# Substitutions in a minibinder against a Clostridium restriction endonuclease S subunit

The target is a restriction endonuclease S subunit from Clostridium.

Target sequence: MFGDPALNPKGWEKGKIADIVIKTQYGTGSKADEKNGEFKVLRMNNITYNGQWDFSSMKYVDLDEKEQEKYLVYKGEVLFNRTNSKELVGKTAVYKEEEPMAYAGYLVKAIPNERANGEFISTYMNSKYIKSRLLNMAKNIVGMANINAEEFKKIDVYIPPIELQNQFADFVKQVDKLKFEMQNSL

Starting binder sequence: SRSKVKKYFDLKRKFFEFAASFYNGGQPMSAKVVLEYSGREMSEELVRRTKIIIKKIENGEDDD

Co-folded model of the target and the binder:
Amino acid sequence: MFGDPALNPKGWEKGKIADIVIKTQYGTGSKADEKNGEFKVLRMNNITYNGQWDFSSMKYVDLDEKEQEKYLVYKGEVLFNRTNSKELVGKTAVYKEEEPMAYAGYLVKAIPNERANGEFISTYMNSKYIKSRLLNMAKNIVGMANINAEEFKKIDVYIPPIELQNQFADFVKQVDKLKFEMQNSL
Amino acid sequence: SRSKVKKYFDLKRKFFEFAASFYNGGQPMSAKVVLEYSGREMSEELVRRTKIIIKKIENGEDDD
Repeated sequence: MFGDPALNPKGWEKGKIADIVIKTQYGTGSKADEKNGEFKVLRMNNITYNGQWDFSSMKYVDLDEKEQEKYLVYKGEVLFNRTNSKELVGKTAVYKEEEPMAYAGYLVKAIPNERANGEFISTYMNSKYIKSRLLNMAKNIVGMANINAEEFKKIDVYIPPIELQNQFADFVKQVDKLKFEMQNSL
Repeated sequence: SRSKVKKYFDLKRKFFEFAASFYNGGQPMSAKVVLEYSGREMSEELVRRTKIIIKKIENGEDDD
């Protein structure tokens, strides 16, 4: 049994993704355009293998008001790549831009609840542990692997106290800042 | 700069100490996730860049 009596063992309990997100939402099926549209649209190739963003190739989409309620992602929300090759499915990233973007149907938006920080969720999902489990679930799949929102919500996760998750997120911010500063030095 | 090199080593130590707190709390998988993140994101490239900055300092070059 794991759990230090000096710590809060309930904050370390194993749960499900469903226990730490408010809701999930599939992305838009609308056709993306190379040049025209009100909103940039995030697609599976905009998330790198290790959960970083690559905005170098963006497409565009128009969404009416009702679609905008469903298909926009806001700062702090998590995007999970549900459909890809079995080696790449499960790529996850936290959206960090001030302006909202649309997201395509091969992505699932997950909105963290008060028990979780999106940065910790994203890092956990991109871990070798979770990637190995997702690959094993897909070992007999030919072609594109798919993990629907219900399967995503059932993924096991260790839930540390939110304060530790927020501390981790702060360290991530420091890493990002240091990387930027070191790039400018070289 | 020297401050950037110091920040690198300070941050690497913080990640190690943070992961150790997960081990002490009975959460070795969370510790492994944190260490994996640190190792990847403070990678050989970041270490190589840090070594370049150290060498510039040793040669008397000022590098912010």

The structures and binding effects described here may be plausible, but all are computed and none is measured.

## E to I at position 36, E to V at position 41, D to Y at position 63

Together, these substitutions are predicted to impair binding severely. In the binder's second helix, E36 lies against target S127 and K128 and hydrogen bonds to the K128 backbone, while E41 forms a salt bridge with target K179. Binder D63, in the tail, has no consistent partner.

The mutant cannot be placed reliably on the target. Isoleucine and valine cannot reproduce the glutamates' polar interactions, which may explain the loss, though no single substitution can be blamed. The starting design remains the parent sequence.

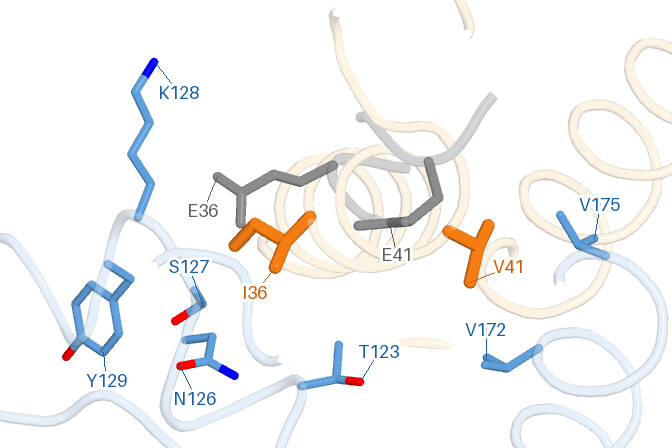
E to V at position 41 and E to I at position 36, with old side chains in gray, new ones in orange and target residues, including S127, K128 and V175, in blue. Dashes in these pictures mark polar contacts in a single prediction; the description keeps to bonds found in a majority of the models.

## L to Q at position 11, S to L at position 21

As far as binding the target goes, this pair is predicted to be highly detrimental. Both positions lie in the binder's first helix, where L11 rests on target Q174 and V175 and S21 makes no lasting contact. No dependable bound structure emerges. A polar glutamine may suit the surface around target V175 poorly, but its effect cannot be separated from that of the new leucine.

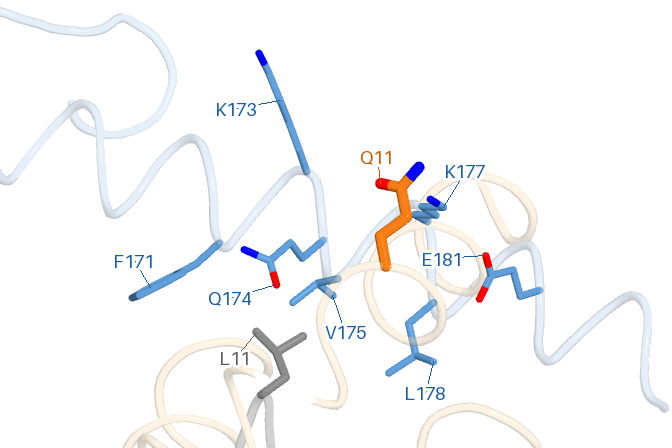
L to Q at position 11, overlaid on the parent's pose near target F171, Q174, V175 and L178.

## F to N at position 15, E to G at position 36

Predicted affinity following these substitutions, with the parent sequence as reference, decreases sharply. Binder F15, in the first helix, contacts the hydrophobic target residues F168, F171 and V175, and binder E36 supplies the hydrogen bond to target K128.

The mutant's placement is uncertain. Asparagine would bring an amide to a nonpolar patch, while glycine removes the hydrogen-bonding side chain and may loosen the second helix. Either or both could be responsible.

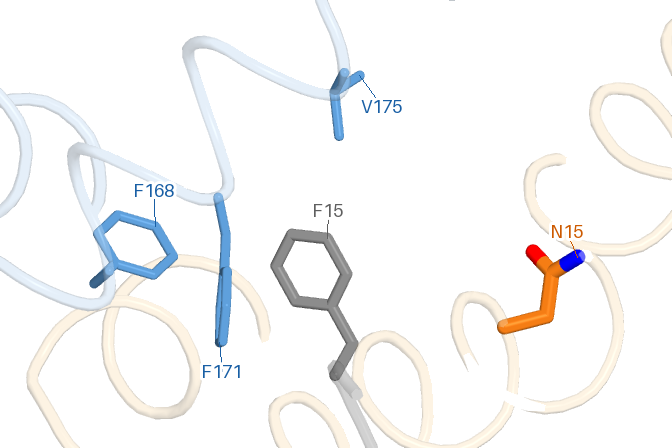
F to N at position 15, overlaid on the parent's pose beside target F168, F171 and V175.

## Y to S at position 37

Against the target, this mutant is predicted to perform far worse than the parent sequence. Y37 reaches from the binder's second helix to target T123, F168 and V172. With serine there, the model finds no convincing bound arrangement. The substitution stands alone, so the loss belongs to this position, presumably because serine is too small to cover the surface that the ring occupies.

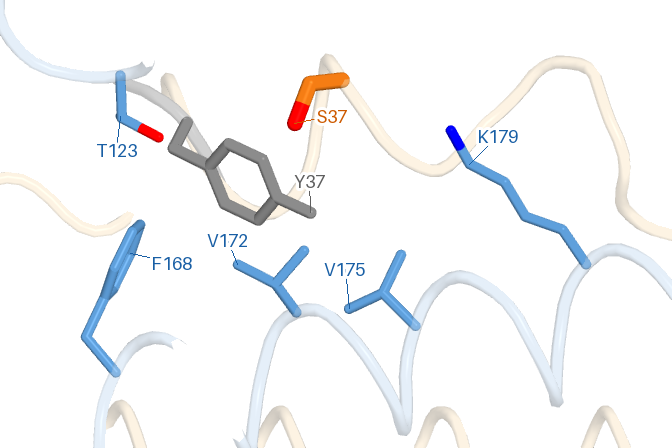
Y to S at position 37, superimposed on the parent's pose with target T123, F168 and V172.

## M to Y at position 29

The short version for tyrosine at position 29: worse predicted binding. Binder M29, at the start of the second helix, sits against target Y129 and Y158. The mutant's contacts cannot be assigned with confidence. A flexible methionine may fit against these rings in a way that a rigid, bulkier tyrosine cannot.

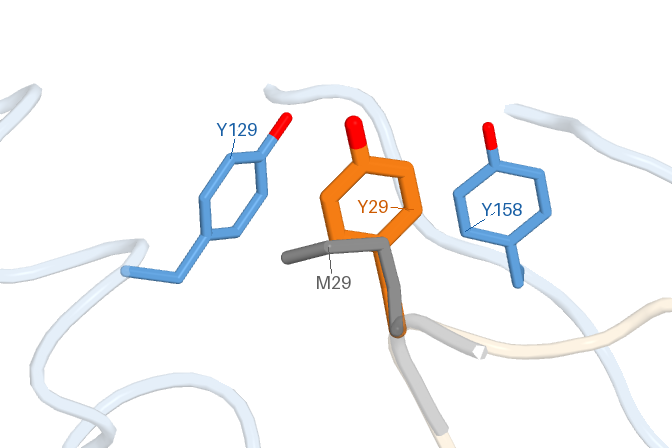
M to Y at position 29, beside target Y129 and Y158.

## Y to N at position 37

Asparagine at position 37 is expected to impair binding severely. As with serine, there is no trustworthy pose to compare with the tyrosine's packing on target T123, F168 and V172. Both replacements are small and polar, which suggests that hydrogen-bonding ability cannot stand in for the ring's broad surface. The parent sequence keeps Y37.

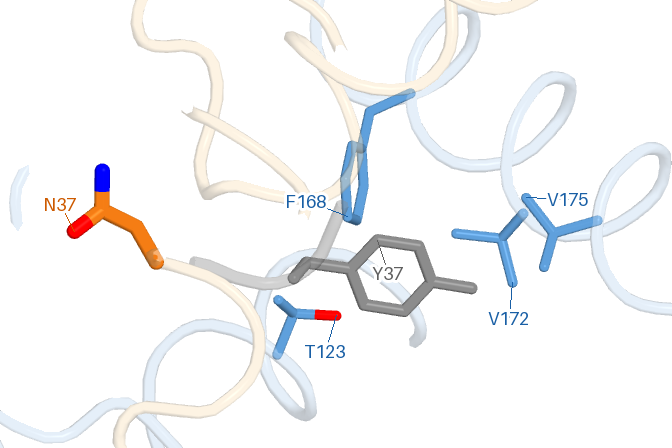
Y to N at position 37, superimposed on the parent's pose with target T123, F168, V172 and V175.

## G to A at position 25, E to L at position 45, R to L at position 48

As far as predicted binding goes, this combination is strongly beneficial. Binder E45 and R48, in the second helix, have no stable contact with the target. Their replacements both engage it: L45 meets target L178, K179 and M182, and L48 meets target K179, M182 and Q183. At the end of the first helix, binder G25 only grazes target W12, and A25 only grazes target N8.

The pose shifts. Binder K4 and K7 gain contact with target L178, and binder E41 with target V175, while binder Y8, E36 and L46 leave target L178, S127 and M182, respectively. The new leucine packing is the likeliest source of the gain, although no substitution is tested alone. This mutant becomes the parent sequence.

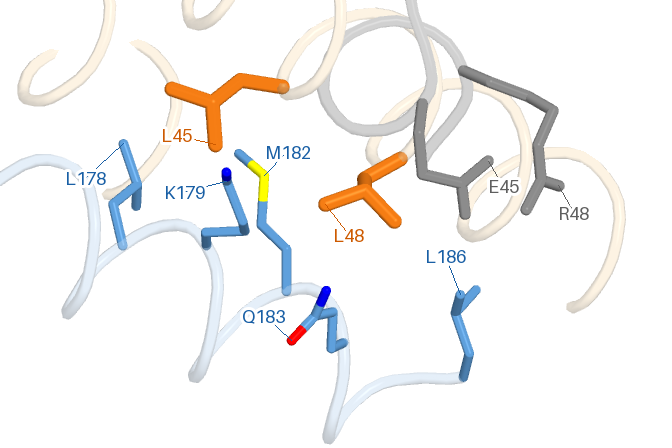
R to L at position 48 and E to L at position 45, with the old binder laid onto the new pose near target L178, K179, M182 and Q183.

## K to A at position 14, M to L at position 42, L to I at position 45

Modelled affinity following these substitutions is roughly maintained relative to the parent sequence. In the binder's first helix, A14 retains the lysine's contact with target F171 but not its hydrogen bond to Q174. In the second, L42 loses the methionine's faint contact with target V175, and I45 covers target L178, K179 and M182 as leucine does. Binder R49 also picks up target M182.

Position 45 appears to accept either branched hydrophobic residue, though offsetting effects are possible. These substitutions are not carried forward.

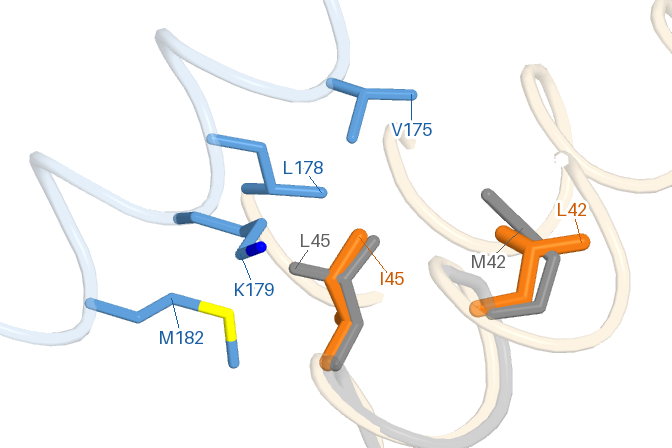
L to I at position 45 and M to L at position 42, with target V175, L178, K179 and M182.

## E to A at position 36

Against the target, the alanine mutant is expected to perform worse than the parent sequence. Binder A36 loses both the packing on target K128 and the hydrogen bond to its backbone, and the binder shifts. Its F15 leaves target F168 and V175, and its F18 leaves target L164. New contacts from binder L11 to target F171, and from binder Q27 to target G11 and P160, apparently do not compensate. The glutamate seems to help anchor this edge of the interface and is retained.

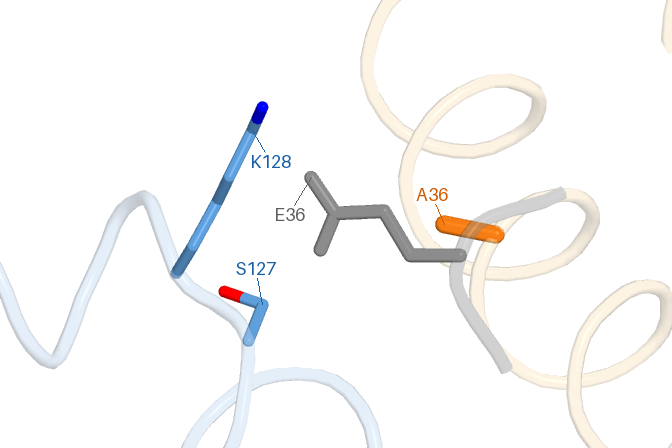
E to A at position 36, beside target S127 and K128.

## S to K at position 3, A to S at position 25, L to D at position 45

The short version for this set: much worse predicted binding. Binder position 3 has no regular partner before or after, and S25 settles against target W12. Binder D45, however, gives up the leucine's contacts with target L178, K179 and M182.

Binder K4 and K7 also lose target L178, although a few contacts return, including that of binder Y8 with the same residue. A short, charged aspartate facing a largely nonpolar patch is the most plausible cause, but it is not isolated here.

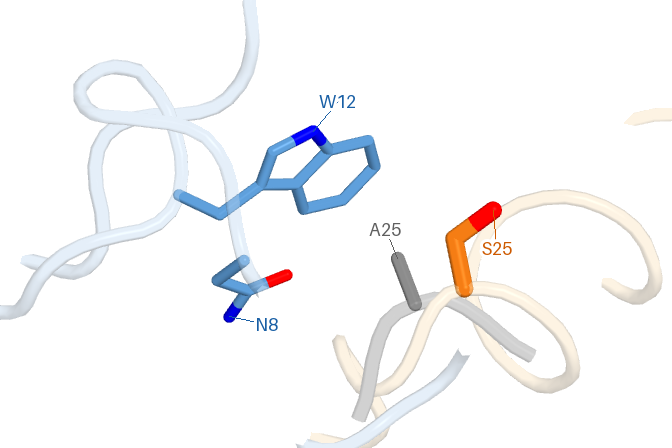
A to S at position 25, near target N8 and W12.

## K to L at position 4, F to G at position 15

This pair of first-helix substitutions is predicted to improve binding. Binder K4 contacts target L178, E181 and M182, whereas L4 keeps only M182. Binder G15 merely brushes target F171, giving up the ring's packing on F168, F171 and V175.

Elsewhere, binder L11 gains target F171, binder F22 moves from target W12 to F168, and the backbone of binder G26 hydrogen bonds to target W12. Binder F18 loses target L164. The contacts do not readily explain the gain, though neighbors may settle better without the ring. F15 is evidently dispensable in this background, so the earlier mutant containing N15 does not establish a need for an aromatic residue. Both substitutions enter the parent sequence.

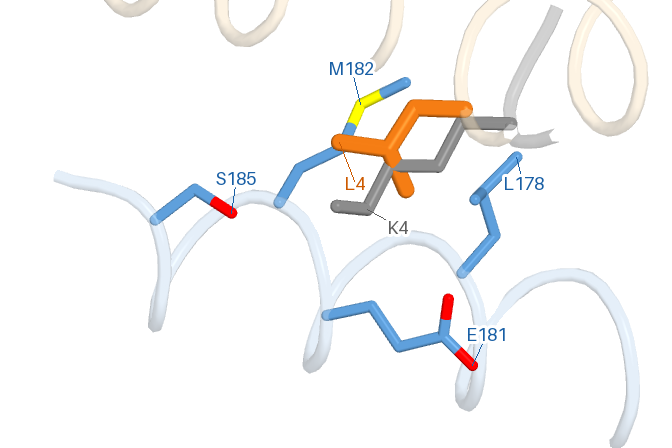
K to L at position 4, with target L178, E181, M182 and S185.

## Q to H at position 27

As far as binding the target goes, histidine here is predicted to be neutral. Q27, in the loop between the binder's helices, contacts target G11, W12 and P160 and hydrogen bonds to the G11 backbone. H27 instead lies on target P160 and P161, and binder F18 loses target F168. Packing a ring on the prolines may offset the lost interactions. The parent sequence keeps Q27.

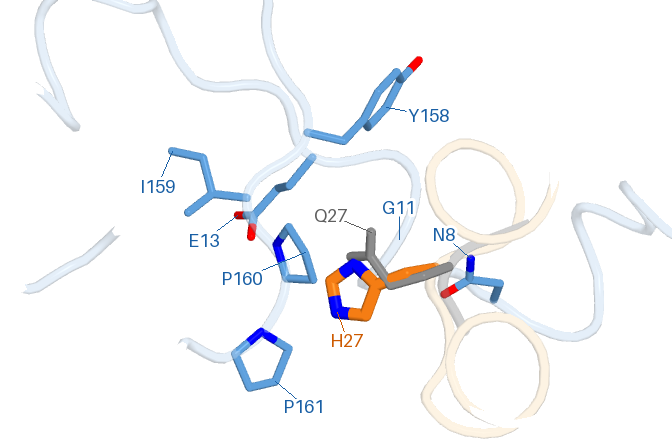
Q to H at position 27, near target G11, Y158, P160 and P161.

## S to M at position 30

Computed affinity following this substitution stays close to that of the parent sequence. Binder S30, early in the second helix, touches target F120, and methionine extends to W12 and Y124 as well. Binder F18 and Q27 gain target L164 and Y158, respectively, but binder F22 trades target P160 and F168 for W12, and binder G26 loses its hydrogen bond. The larger side chain seems to redistribute packing without a net benefit, and it is not kept.

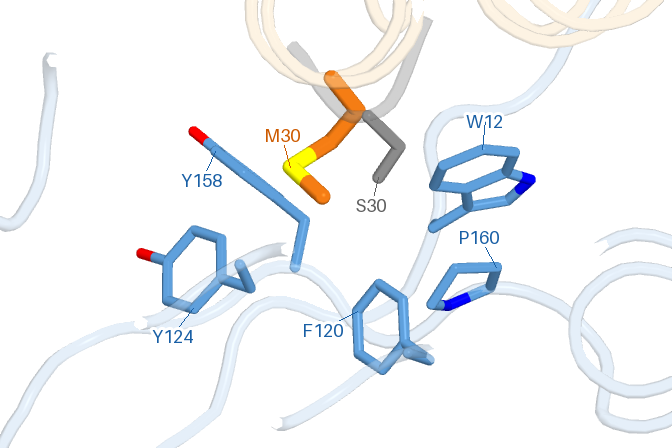
S to M at position 30, with target W12, F120 and Y124.

## L to S at position 4, K to Y at position 7, L to D at position 45

Against the target, this mutant is predicted to perform far worse than the parent sequence. Binder S4 makes only glancing contacts where leucine rests on target M182. Binder Y7 keeps target L178 and hydrogen bonds to the Q174 backbone, but forfeits the lysine's salt bridge with E181.

Binder D45 again fails to engage the target. Nearby, binder L48 loses target M182 and binder E44 loses its salt bridge with target K179. Both mutants containing D45 fare very badly, which strengthens the case against aspartate, although each carries other substitutions.

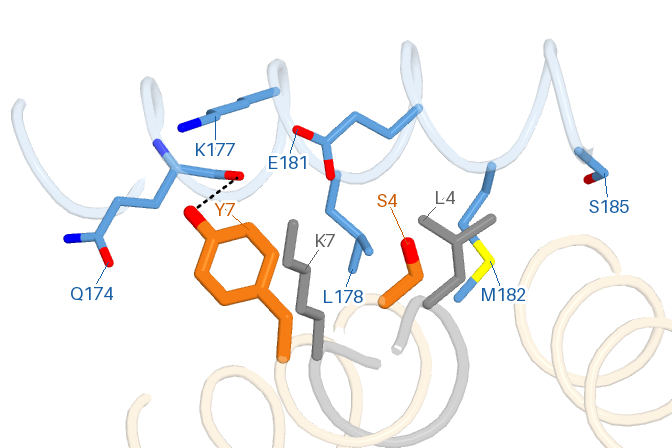
K to Y at position 7 and L to S at position 4, near target Q174, L178, E181 and M182.

## S to I at position 21

The short version for isoleucine at position 21: little or no change in predicted binding. This first-helix serine only skims target L164, whereas isoleucine packs against it. Meanwhile, the backbone hydrogen bond from binder G26 to target W12 disappears. The added contact may be too peripheral to matter, and S21 stays.

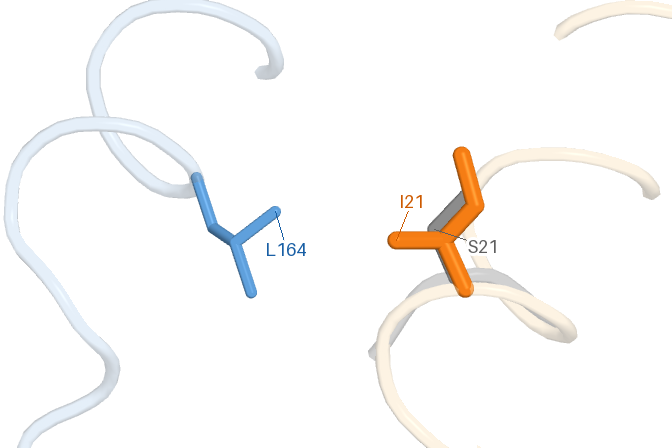
S to I at position 21, beside target L164.

## F to L at position 18

Leucine at position 18 is expected to improve binding. From the binder's first helix, it meets the same target residues as phenylalanine: Q167, F168 and F171. Binder G26 loses its hydrogen bond to target W12, so the contacts alone do not account for the improvement. A smaller aliphatic side chain may fit more comfortably against the target's two rings. L18 joins the parent sequence.

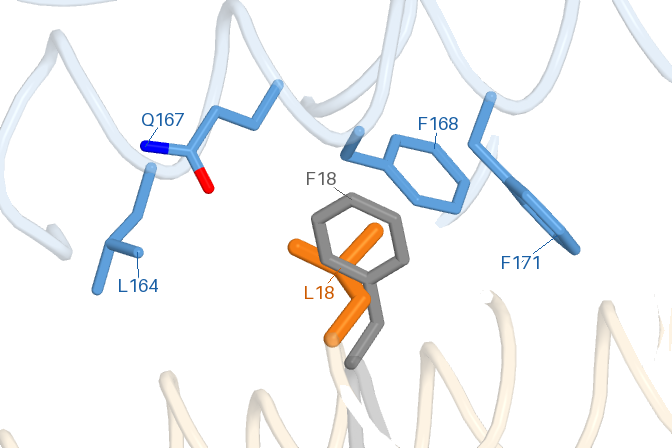
F to L at position 18, with target L164, Q167, F168 and F171.

## F to S at position 22, L to K at position 45

As far as predicted binding goes, this pair is detrimental. Binder F22, late in the first helix, covers target P160, L164 and F168, while serine scarcely reaches L164. Binder K45 leaves target L178, K179 and M182 and makes only a slight contact with N50.

Binder Y8 gains target L178 and M182, but binder K7 loses the former, and binder K14 and L18 both lose target F171. Each substitution removes hydrophobic packing, so either could contribute. Neither is kept.

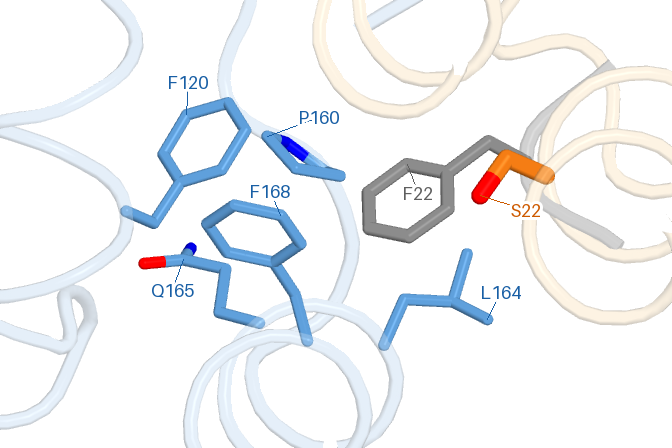
F to S at position 22, near target P160, L164 and F168.

## The final design and what the target wants

The best design overall is the mutant that introduces L18, and it is predicted to bind far better than the start. It carries K to L at position 4, F to G at position 15, F to L at position 18, G to A at position 25, E to L at position 45 and R to L at position 48.

Final binder sequence: SRSLVKKYFDLKRKGFELAASFYNAGQPMSAKVVLEYSGREMSELLVLRTKIIIKKIENGEDDD

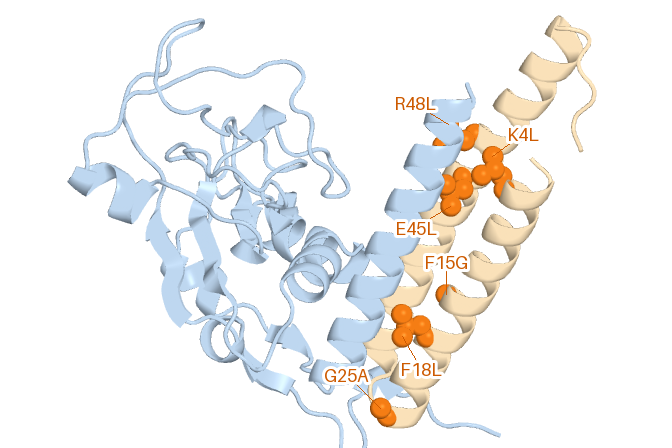
The whole final complex, with the target in pale blue, the binder in pale orange and side chains that differ from the start as orange spheres.

The predictions favor hydrophobic coverage of the target's helical face from L164 to M182. Around target F168 and F171, that means a large ring at binder position 37, leucine over phenylalanine at 18, and probably nonpolar residues at 11 and 22. Around target L178, K179 and M182, it means leucine or isoleucine at binder position 45, alongside leucine at 48. Binder L4 and G15 are supported only as a pair, and A25 only together with L45 and L48.

At the margins, the predictions favor binder M29 over tyrosine against target Y129 and Y158, and binder E36 for its hydrogen bond to the backbone of target K128. The final model also holds salt bridges from binder K7 to target E181 and from binder E41 and E44 to target K179, though none is tested alone.

The substitutions to avoid are small polar residues at binder position 37, removal of the glutamate at 36 and, most likely, charged residues at 45. Extra hydrophobic bulk at 21 or 30, or histidine at 27, brings no predicted benefit.